Antibody variants against the carrier domain of linear gramicidin synthase subunit C

The target, from Brevibacillus parabrevis: EPRNQAEELIASIWSQVLGVEKVGIHDNFFELGGHSLLATRVISRLREVFGVEQSVRSIFEHPTIDAWSEQTAALQ

The starting antibody Fv: VH: QVQLVQSGAEVKKPGSSVKVSCKASGGTFSNAEVSWVRQAPGQGLEYLGWIVVYDGGTKYNEKFKGRVTITADKSTSTAYMELSSLRSEDTAVYYCARDLDGMDPDDFLKYWGQGTMVTVSS VL: DVVMTQSPLSLPVTLGQPASISCRSSQSLYLDPDEDLLYWFQQRPGQSPRRLIYKASNRSSGVPDRFSGSGSGTDFTLKISRVEAEDVGVYYCMQLLHTPLTFGQGTKLEIK

The two are predicted to dock like this:
């Protein structure tokens, strides 16, 4: 479950891009039905909302919201 | 370039299992997205699921949930698809397909194996 | 599941003439401008599928420029400007936006 407003927004972006109703912060992007093409859209949306410059690689390396958020200092 | 070589044809009885291998050369296997697709004789293509090798994350077509298991072995650059509780309608050519390294979305499903015929007959 | 409907399912074409294959999706495949998640594959007799077009309109490397893709949203088209003998085979569209990923029924192209 999202722990703060930033995690809530990230979960909402994943939900919209993946077409899944509910996204928890420990859910794996790829197990929810994400693949590299959808990861590109997620990164684009995250850039729009948070101003972060991250690559698709960041989702491959940190495929959960909690791990991705922790790695991405720009969300602070 | 990526080259995918699949294991040989198999003849199986109903109720048994089959495990098809897909060995890669070239590209960065540890970052790859590997997909499995099948084609029954004279029929179209049907997507089974994928694995992201880096963390082992899988997604299966719900039609096959409980019967399909996709795995990968980084040390041998080989992906596997296992289908259990085989039925005659599972008779098909099974293909693996992948990208170069998982991080270029333009390479998704660019590279295909030669296919593995699985025949299920009593 | 998203249903991909191809038309026609059988396409006899005179050598050197154009060919056109339609693919309709039961749901929008729009992601971003010029980024519709619709692929086209060619399967020659006895061979594995070969990706021709990615993201509706982009040719894969090594694919001749007589192949082109167009369309957006739910309606997509693959065109071959001048059919050659090696173009014989079955052509599939595939959507990649909604799980499970699904293919069209295929269009069998033959030289008449």
């Amino acid at each position: 479950e999202p722990r703060n407003q930033a995690e809530e927004l990230i979960a909402s972006i994943w939900s919209q891009v993946l077409g899944v109703e509910k996204v928890g912060i420990h859910d794996n992007f790829f197990e929810l039905g994400g693949h590299s093409l959808l990861a590109t859209r997620v990164i684009s949306r995250l850039r729009e909302v948070f101003g972060v410059e991250q690559s698709v690689r960041s989702i491959f390396e940190h495929p959960t919201i909690d791990a991705w958020s922790e790695q991405t200092a720009a969300l602070q | 370039q990526v080259q995918l070589v699949q294991s040989g044809a198999e003849v199986k009885k109903p109720g048994s299992s089959v495990k098809v291998s897909c060995k890669a050369s070239g590209g960065t296997f540890s970052n790859a997205e590997v997909s499995w697709v099948r084609q029954a004789p004279g029929q179209g293509l049907e997507y089974l699921g994928w694995i992201v090798v880096y963390d082992g994350g899988t997604k299966y077509n719900e039609k096959f949930k409980g019967r399909v298991t996709i795995t990968a072995d980084k040390s041998t650059s080989t992906a596997y698809m296992e289908l259990s509780s085989l039925r005659s309608e599972d008779t098909a050519v099974y293909y693996c397909a992948r990208d170069l390294d998982g991080m270029d979305p333009d390479d998704f499903l660019k590279y295909w194996g030669q296919g593995t015929m699985v025949t299920v007959s009593s | 599941d998203v249903v991909m409907t191809q038309s026609p399912l059988s396409l006899p074409v005179t050598l050197g003439q154009p060919a056109s294959i339609s693919c309709r999706s039961s749901q929008s495949l729009y992601l971003d401008p010029d980024e519709d998640l619709l692929y086209w594959f060619q399967q020659r007799p006895g061979q594995s599928p070969r990706r021709l077009i990615y993201k509706a309109s982009n040719r894969s490397s090594g694919v001749p420029d007589r192949f082109s893709g167009s369309g957006s949203g739910t309606d997509f088209t693959l065109k071959i400007s001048r059919v050659e003998a090696e173009d014989v085979g079955v052509y599939y569209c595939m959507q990649l936006l909604h799980t499970p990923l699904t293919f069209g029924q295929g269009t069998k192209l033959e030289i008449k």

The site includes the target's N28, helical F30 and E31, a G33-G34-H35 loop, the helix carrying S36, L37 and R41, and another carrying R57, F60 and E61, followed by P63. Antibody residues are always marked VH or VL and numbered sequentially along each chain; unmarked residues belong to the target. All structures and outcomes here are computed, and none has been checked by experiment. Each candidate is compared with the parent sequence, the best design up to that point.

1. What happens with VH K59->R, VH F108->Y and VL L96->F together? Prediction: The candidate ranks lower. In the parent sequence, VH K59 rests against G33, VH F108 covers H35 and L37, and the VL L96 backbone hydrogen-bonds to H35. All three replacements are larger and may crowd this region, but the model finds no reliable complex, and no single mutation can be blamed.

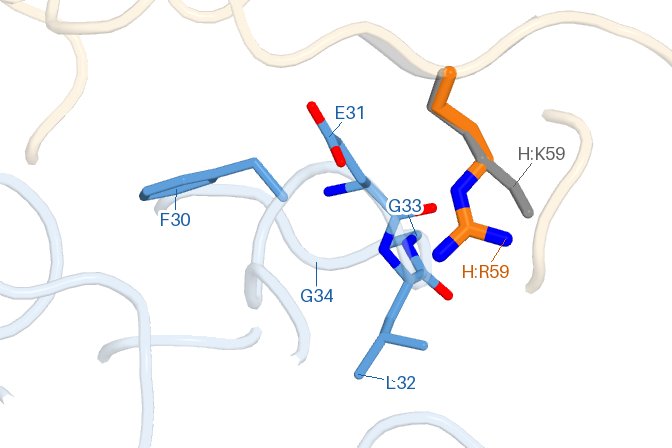
VH K59->R laid onto the parent's pose near target F30, E31, L32, G33 and G34, with the old side chain gray, the new one orange and the target blue. The close-ups each come from a single predicted structure, whose polar contacts are dashed; a bond that most other predictions lack is treated as absent in the text.

2. What does VH E33->N do in CDR-H1? Prediction: Predicted affinity decreases. The glutamate hydrogen-bonds to both the side chain and backbone of S36 and lies against F60. Asparagine may be too short to span this space, though the candidate's placement is too uncertain to tell.

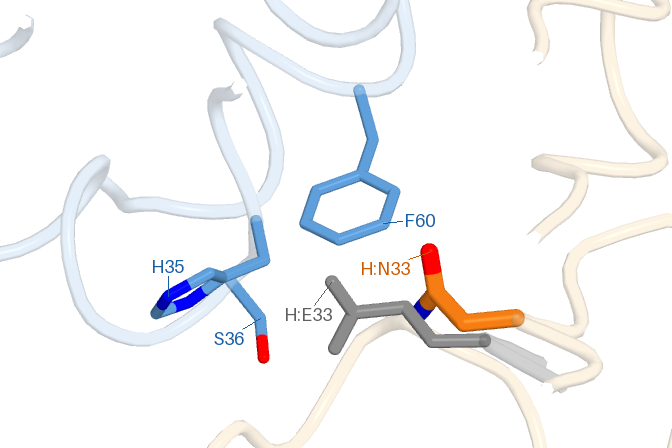
VH E33->N beside target H35, S36 and F60.

3. Does VL L97->I in CDR-L3 matter? Prediction: The mutation is predicted to be harmless, ranking about level, and is not kept. Leucine only grazes L38 and isoleucine only grazes L18, so neither seems to contribute much to the interface.

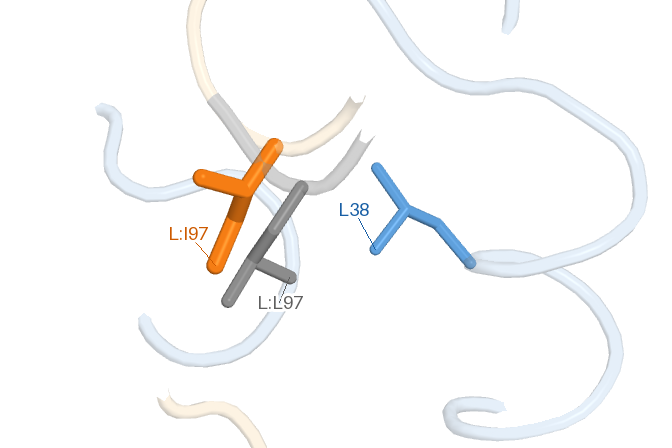
VL L97->I near target L38.

4. How do VH E33->D, VL L31->F and VL L96->I fare? Prediction: Together they are a predicted loss. The original residues meet S36 and F60, R41, and H35 respectively, while the candidate has no dependable placement. Aspartate keeps the charge of VH E33 but shortens its reach, a possible cause that cannot be separated from the VL mutations.

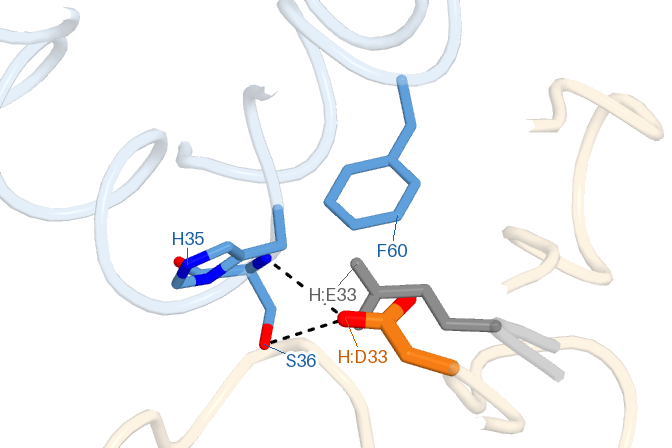
VH E33->D with target H35, S36 and F60.

5. What follows from VH D55->N in CDR-H2? Prediction: Predicted affinity increases greatly, and this becomes the parent sequence. Aspartate hydrogen-bonds to N28 and touches P63; asparagine sits against F30 and P63 and hydrogen-bonds to the F60 backbone. Its amide can donate a hydrogen to a backbone carbonyl, as a carboxylate cannot, which probably explains the difference. VH W50 also gains a hydrogen bond to the F30 backbone, and VH M103 reaches F60.

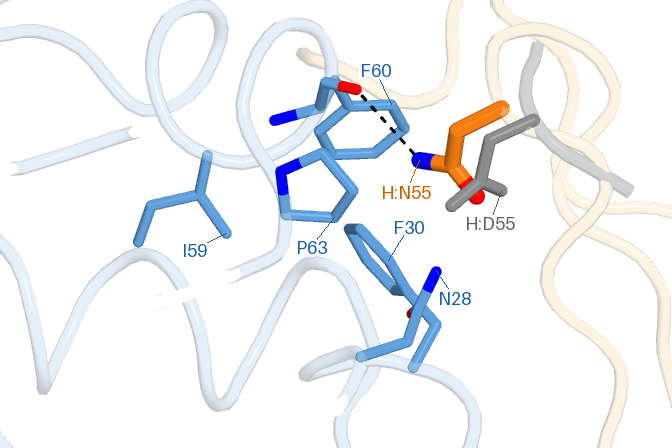
VH D55->N among target N28, F30, I59, F60 and P63.

6. What about VH N55->D with VH G102->D and VL L31->I? Prediction: This candidate is far less likely to bind, by the model, which settles on no clear arrangement. It gives up the amide that bonds to F60, adds an acid where glycine skims S36 and F60, and reshapes a side chain touching R41. Given candidate 5, the reversal at VH 55 plausibly accounts for part of the loss.

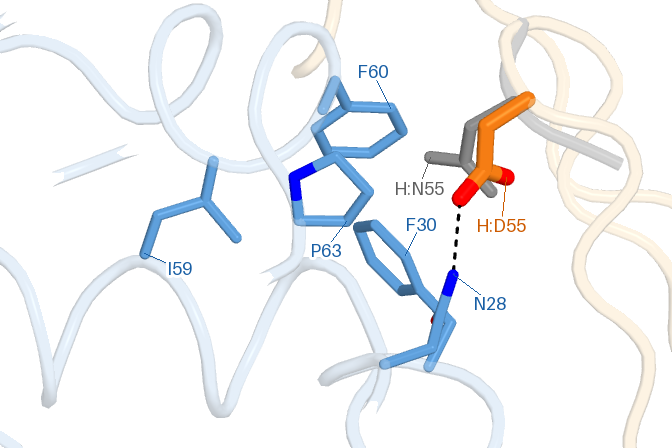
VH N55->D near target N28, F30, I59, F60 and P63.

7. How does VH N55->I compare? Prediction: It ranks far lower. Isoleucine might seem to suit the nonpolar F30 and P63, but its branched side chain cannot hydrogen-bond to the F60 backbone. That explanation rests on chemistry alone, since no trustworthy complex emerges.

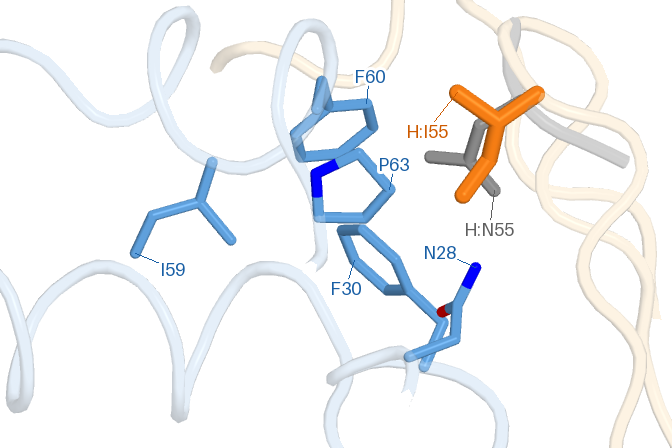
VH N55->I laid onto the parent's pose, with target N28, F30, I59, F60 and P63.

8. What is the effect of VL L96->Y? Prediction: The mutation is predicted to be very harmful. VL L96 bonds to H35 through its backbone, which tyrosine could do too, so the bulky ring may instead displace CDR-L3. The model cannot position this candidate firmly enough to show it.

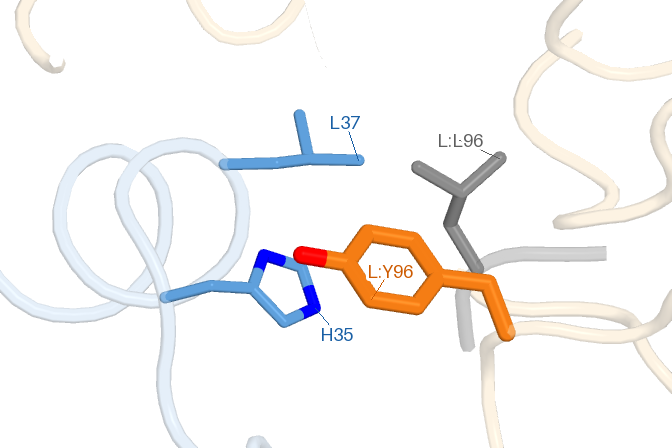
VL L96->Y beside target H35 and L37.

9. What if CDR-H2 takes VH Y54->W, VH T58->V and VH K59->R? Prediction: The result is a large predicted loss. Tryptophan keeps tyrosine's contacts with F60 and E61, and valine stays at the margin near E31. Arginine trades lysine's contact with G33 for a hydrogen bond to the E31 backbone, and VL T99 also leaves G33. A looser fit around that glycine may be responsible, but the mutations are not tested separately.

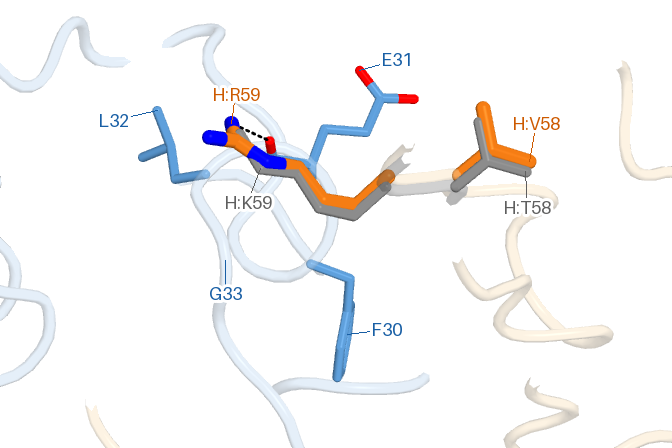
VH K59->R and VH T58->V near target F30, E31, L32 and G33.

10. Where do VH N31->D, VH N55->F and VL L31->Q lead? Prediction: Predicted affinity decreases sharply. Phenylalanine touches F30, F60 and P63 but lacks the bond to the F60 backbone. VH D31 loses a faint contact with R57 and F60, and VL Q31 lets go of R41. VH W50 loses its bond to F30 and its contact with G34, while VH E33 shifts from F60 to H35 and VH P105 adds T40. The new packing apparently does not make up for what is lost.

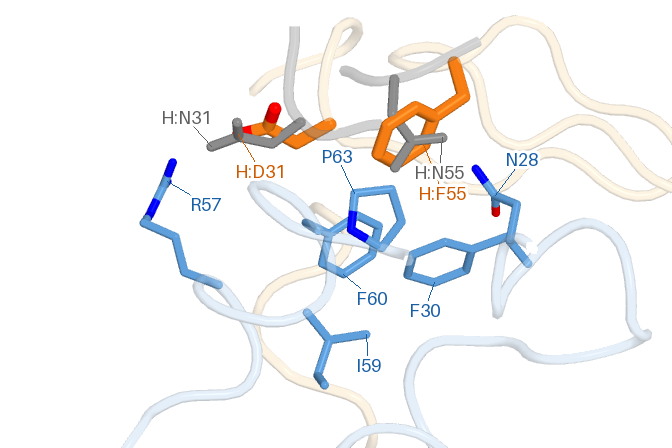
VH N55->F and VH N31->D with target N28, F30, R57, I59, F60 and P63.

11. How about VH G102->E, VL L31->F and VL L37->F? Prediction: The combination ranks lower. The CDR-L1 rings touch more of the target: VL F31 adds V17, and VL F37 adds H35, L38 and R41. VH N55 gains a bond to N28, but the glutamate finds no steady partner, VH Y54 leaves F60, and the parent's salt bridge from VL D32 to R41 gives way to a backbone hydrogen bond. These losses may outweigh the broader contact.

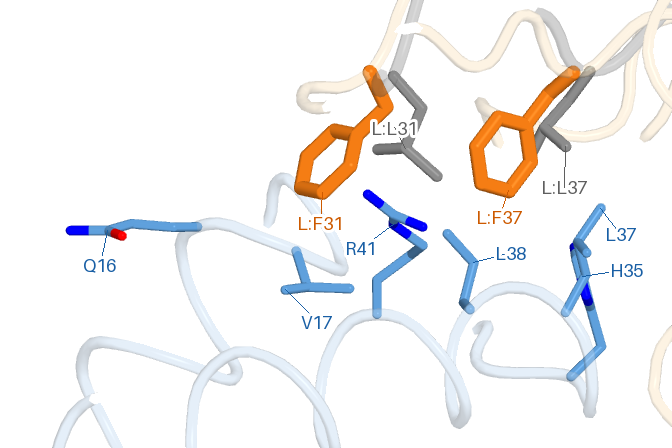
VL L37->F and VL L31->F among target Q16, V17, H35, L37, L38 and R41.

12. What does VH P105->Y do in CDR-H3? Prediction: Binding becomes less likely, by the model. Proline fits against S36 and L37, whereas the larger tyrosine merely brushes S36. The compact, rigid proline probably holds the loop close to this helix.

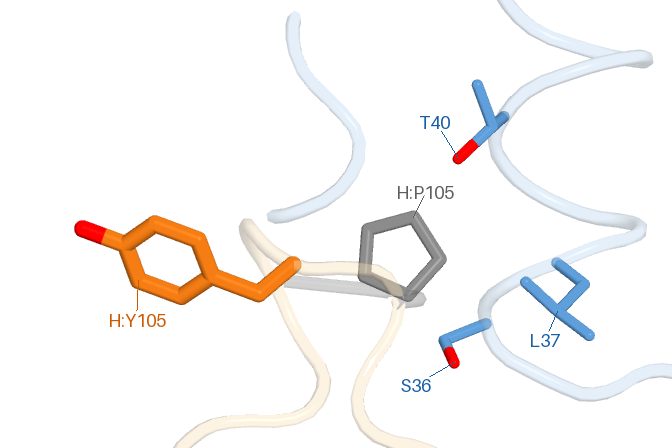
VH P105->Y beside target S36, L37 and T40.

13. How does VH Y54->I fare? Prediction: It is a predicted gain and enters the parent sequence. Tyrosine touches F60 and E61; isoleucine keeps only F60, while neighbouring VH N55 adds a hydrogen bond to N28. A smaller nonpolar side chain may let CDR-H2 settle better while still covering the phenyl ring.

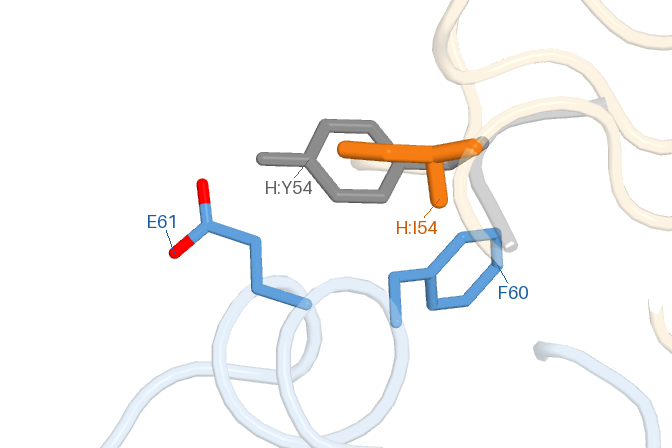
VH Y54->I next to target F60 and E61.

14. What comes of VH G57->K in CDR-H2? Prediction: The candidate ranks much lower. Glycine lies at the edge of contact with N28 and E31. Lysine reaches G33, but VH W50 loses G34 and its bond to F30, and VH N55 loses its bond to N28. Making room for a long side chain seems to disturb the loop's other contacts.

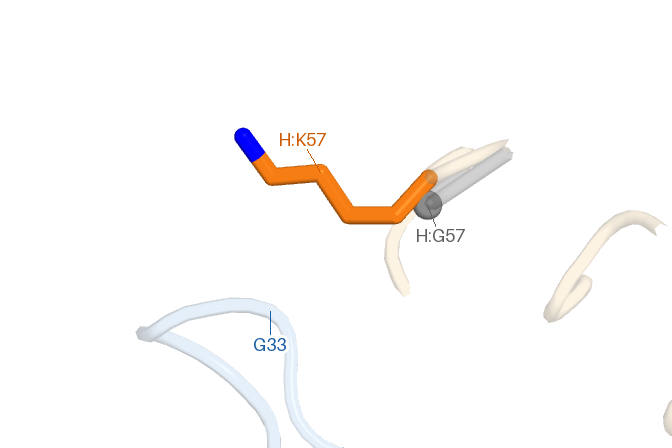
VH G57->K near target G33, with the parent laid onto the new pose.

15. What happens with VH E33->M, VH V34->I and VH M103->Y? Prediction: The set is predicted to be helpful, and all three are carried forward. Methionine gives up the hydrogen bonds to S36 and lies against H35 and F60, while VH F108 leaves H35. Tyrosine in CDR-H3 contacts F60 as well as R57, and VH 34 has no steady target contact before or after. Better enclosure of F60 is a plausible reason, although no mutation can be credited alone.

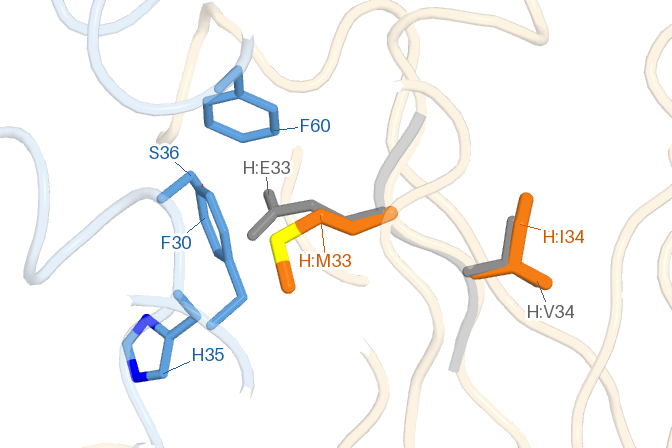
VH E33->M and VH V34->I with target F30, H35, S36 and F60.

16. What is the effect of VH W50->G? Prediction: A large predicted loss follows. Tryptophan lies across G33, G34 and H35 and hydrogen-bonds to the F30 backbone. Glycine keeps none of this, and VL T99 also loses G33. The target's two glycines leave its backbone exposed, which likely suits a broad, flat ring.

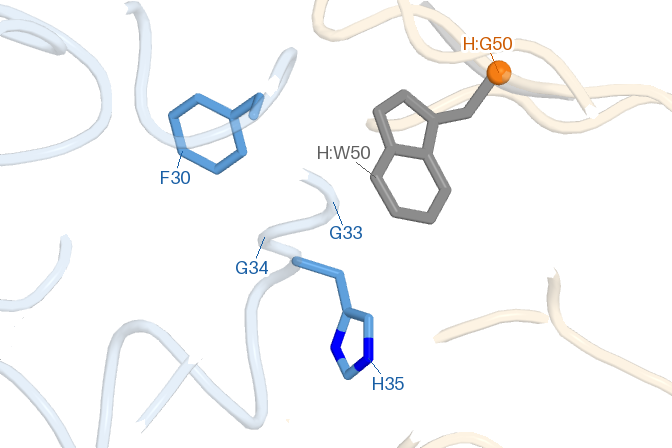
VH W50->G beside target F30, G33, G34 and H35.

The best design overall is candidate 15, which ranks far higher than the start and has a confidently modelled interface. Its mutations are VH E33->M, VH V34->I, VH Y54->I, VH D55->N and VH M103->Y.

Its sequence: VH: QVQLVQSGAEVKKPGSSVKVSCKASGGTFSNAMISWVRQAPGQGLEYLGWIVVINGGTKYNEKFKGRVTITADKSTSTAYMELSSLRSEDTAVYYCARDLDGYDPDDFLKYWGQGTMVTVSS VL: DVVMTQSPLSLPVTLGQPASISCRSSQSLYLDPDEDLLYWFQQRPGQSPRRLIYKASNRSSGVPDRFSGSGSGTDFTLKISRVEAEDVGVYYCMQLLHTPLTFGQGTKLEIK

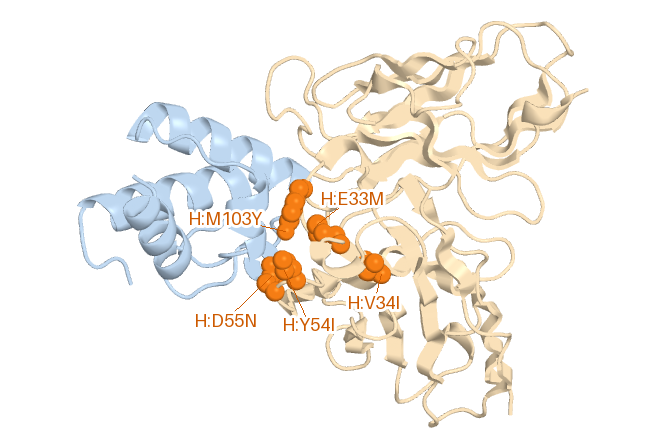
The final complex, with the target pale blue, the antibody pale orange and side chains that differ from the start as orange spheres.

What does this target want from a binder? The predictions favor a CDR-H2 that hydrogen-bonds to the target's backbone, with tryptophan at VH 50 reaching F30 and asparagine at VH 55 reaching F60. They favor nonpolar and aromatic side chains around F60: VH V52, VH I54 and, tested only as part of a set, VH M33 and VH Y103. Along the neighbouring helix, the best design keeps VH P105, VL L37 and VL Y39 against the target's L37, and VL L31 and the acidic VL D32 at R41. VH K59 and VL T99 flank G33, and VL L96 holds H35 through its backbone.

The predictions disfavor acidic or hydrophobic replacements at VH 55, loss of the ring at VH 50, the shorter asparagine at VH 33, and bulky residues at VH 57, VH 105 or VL 96. Added contact tends not to pay when it disrupts the backbone hydrogen bonds made by CDR-H2.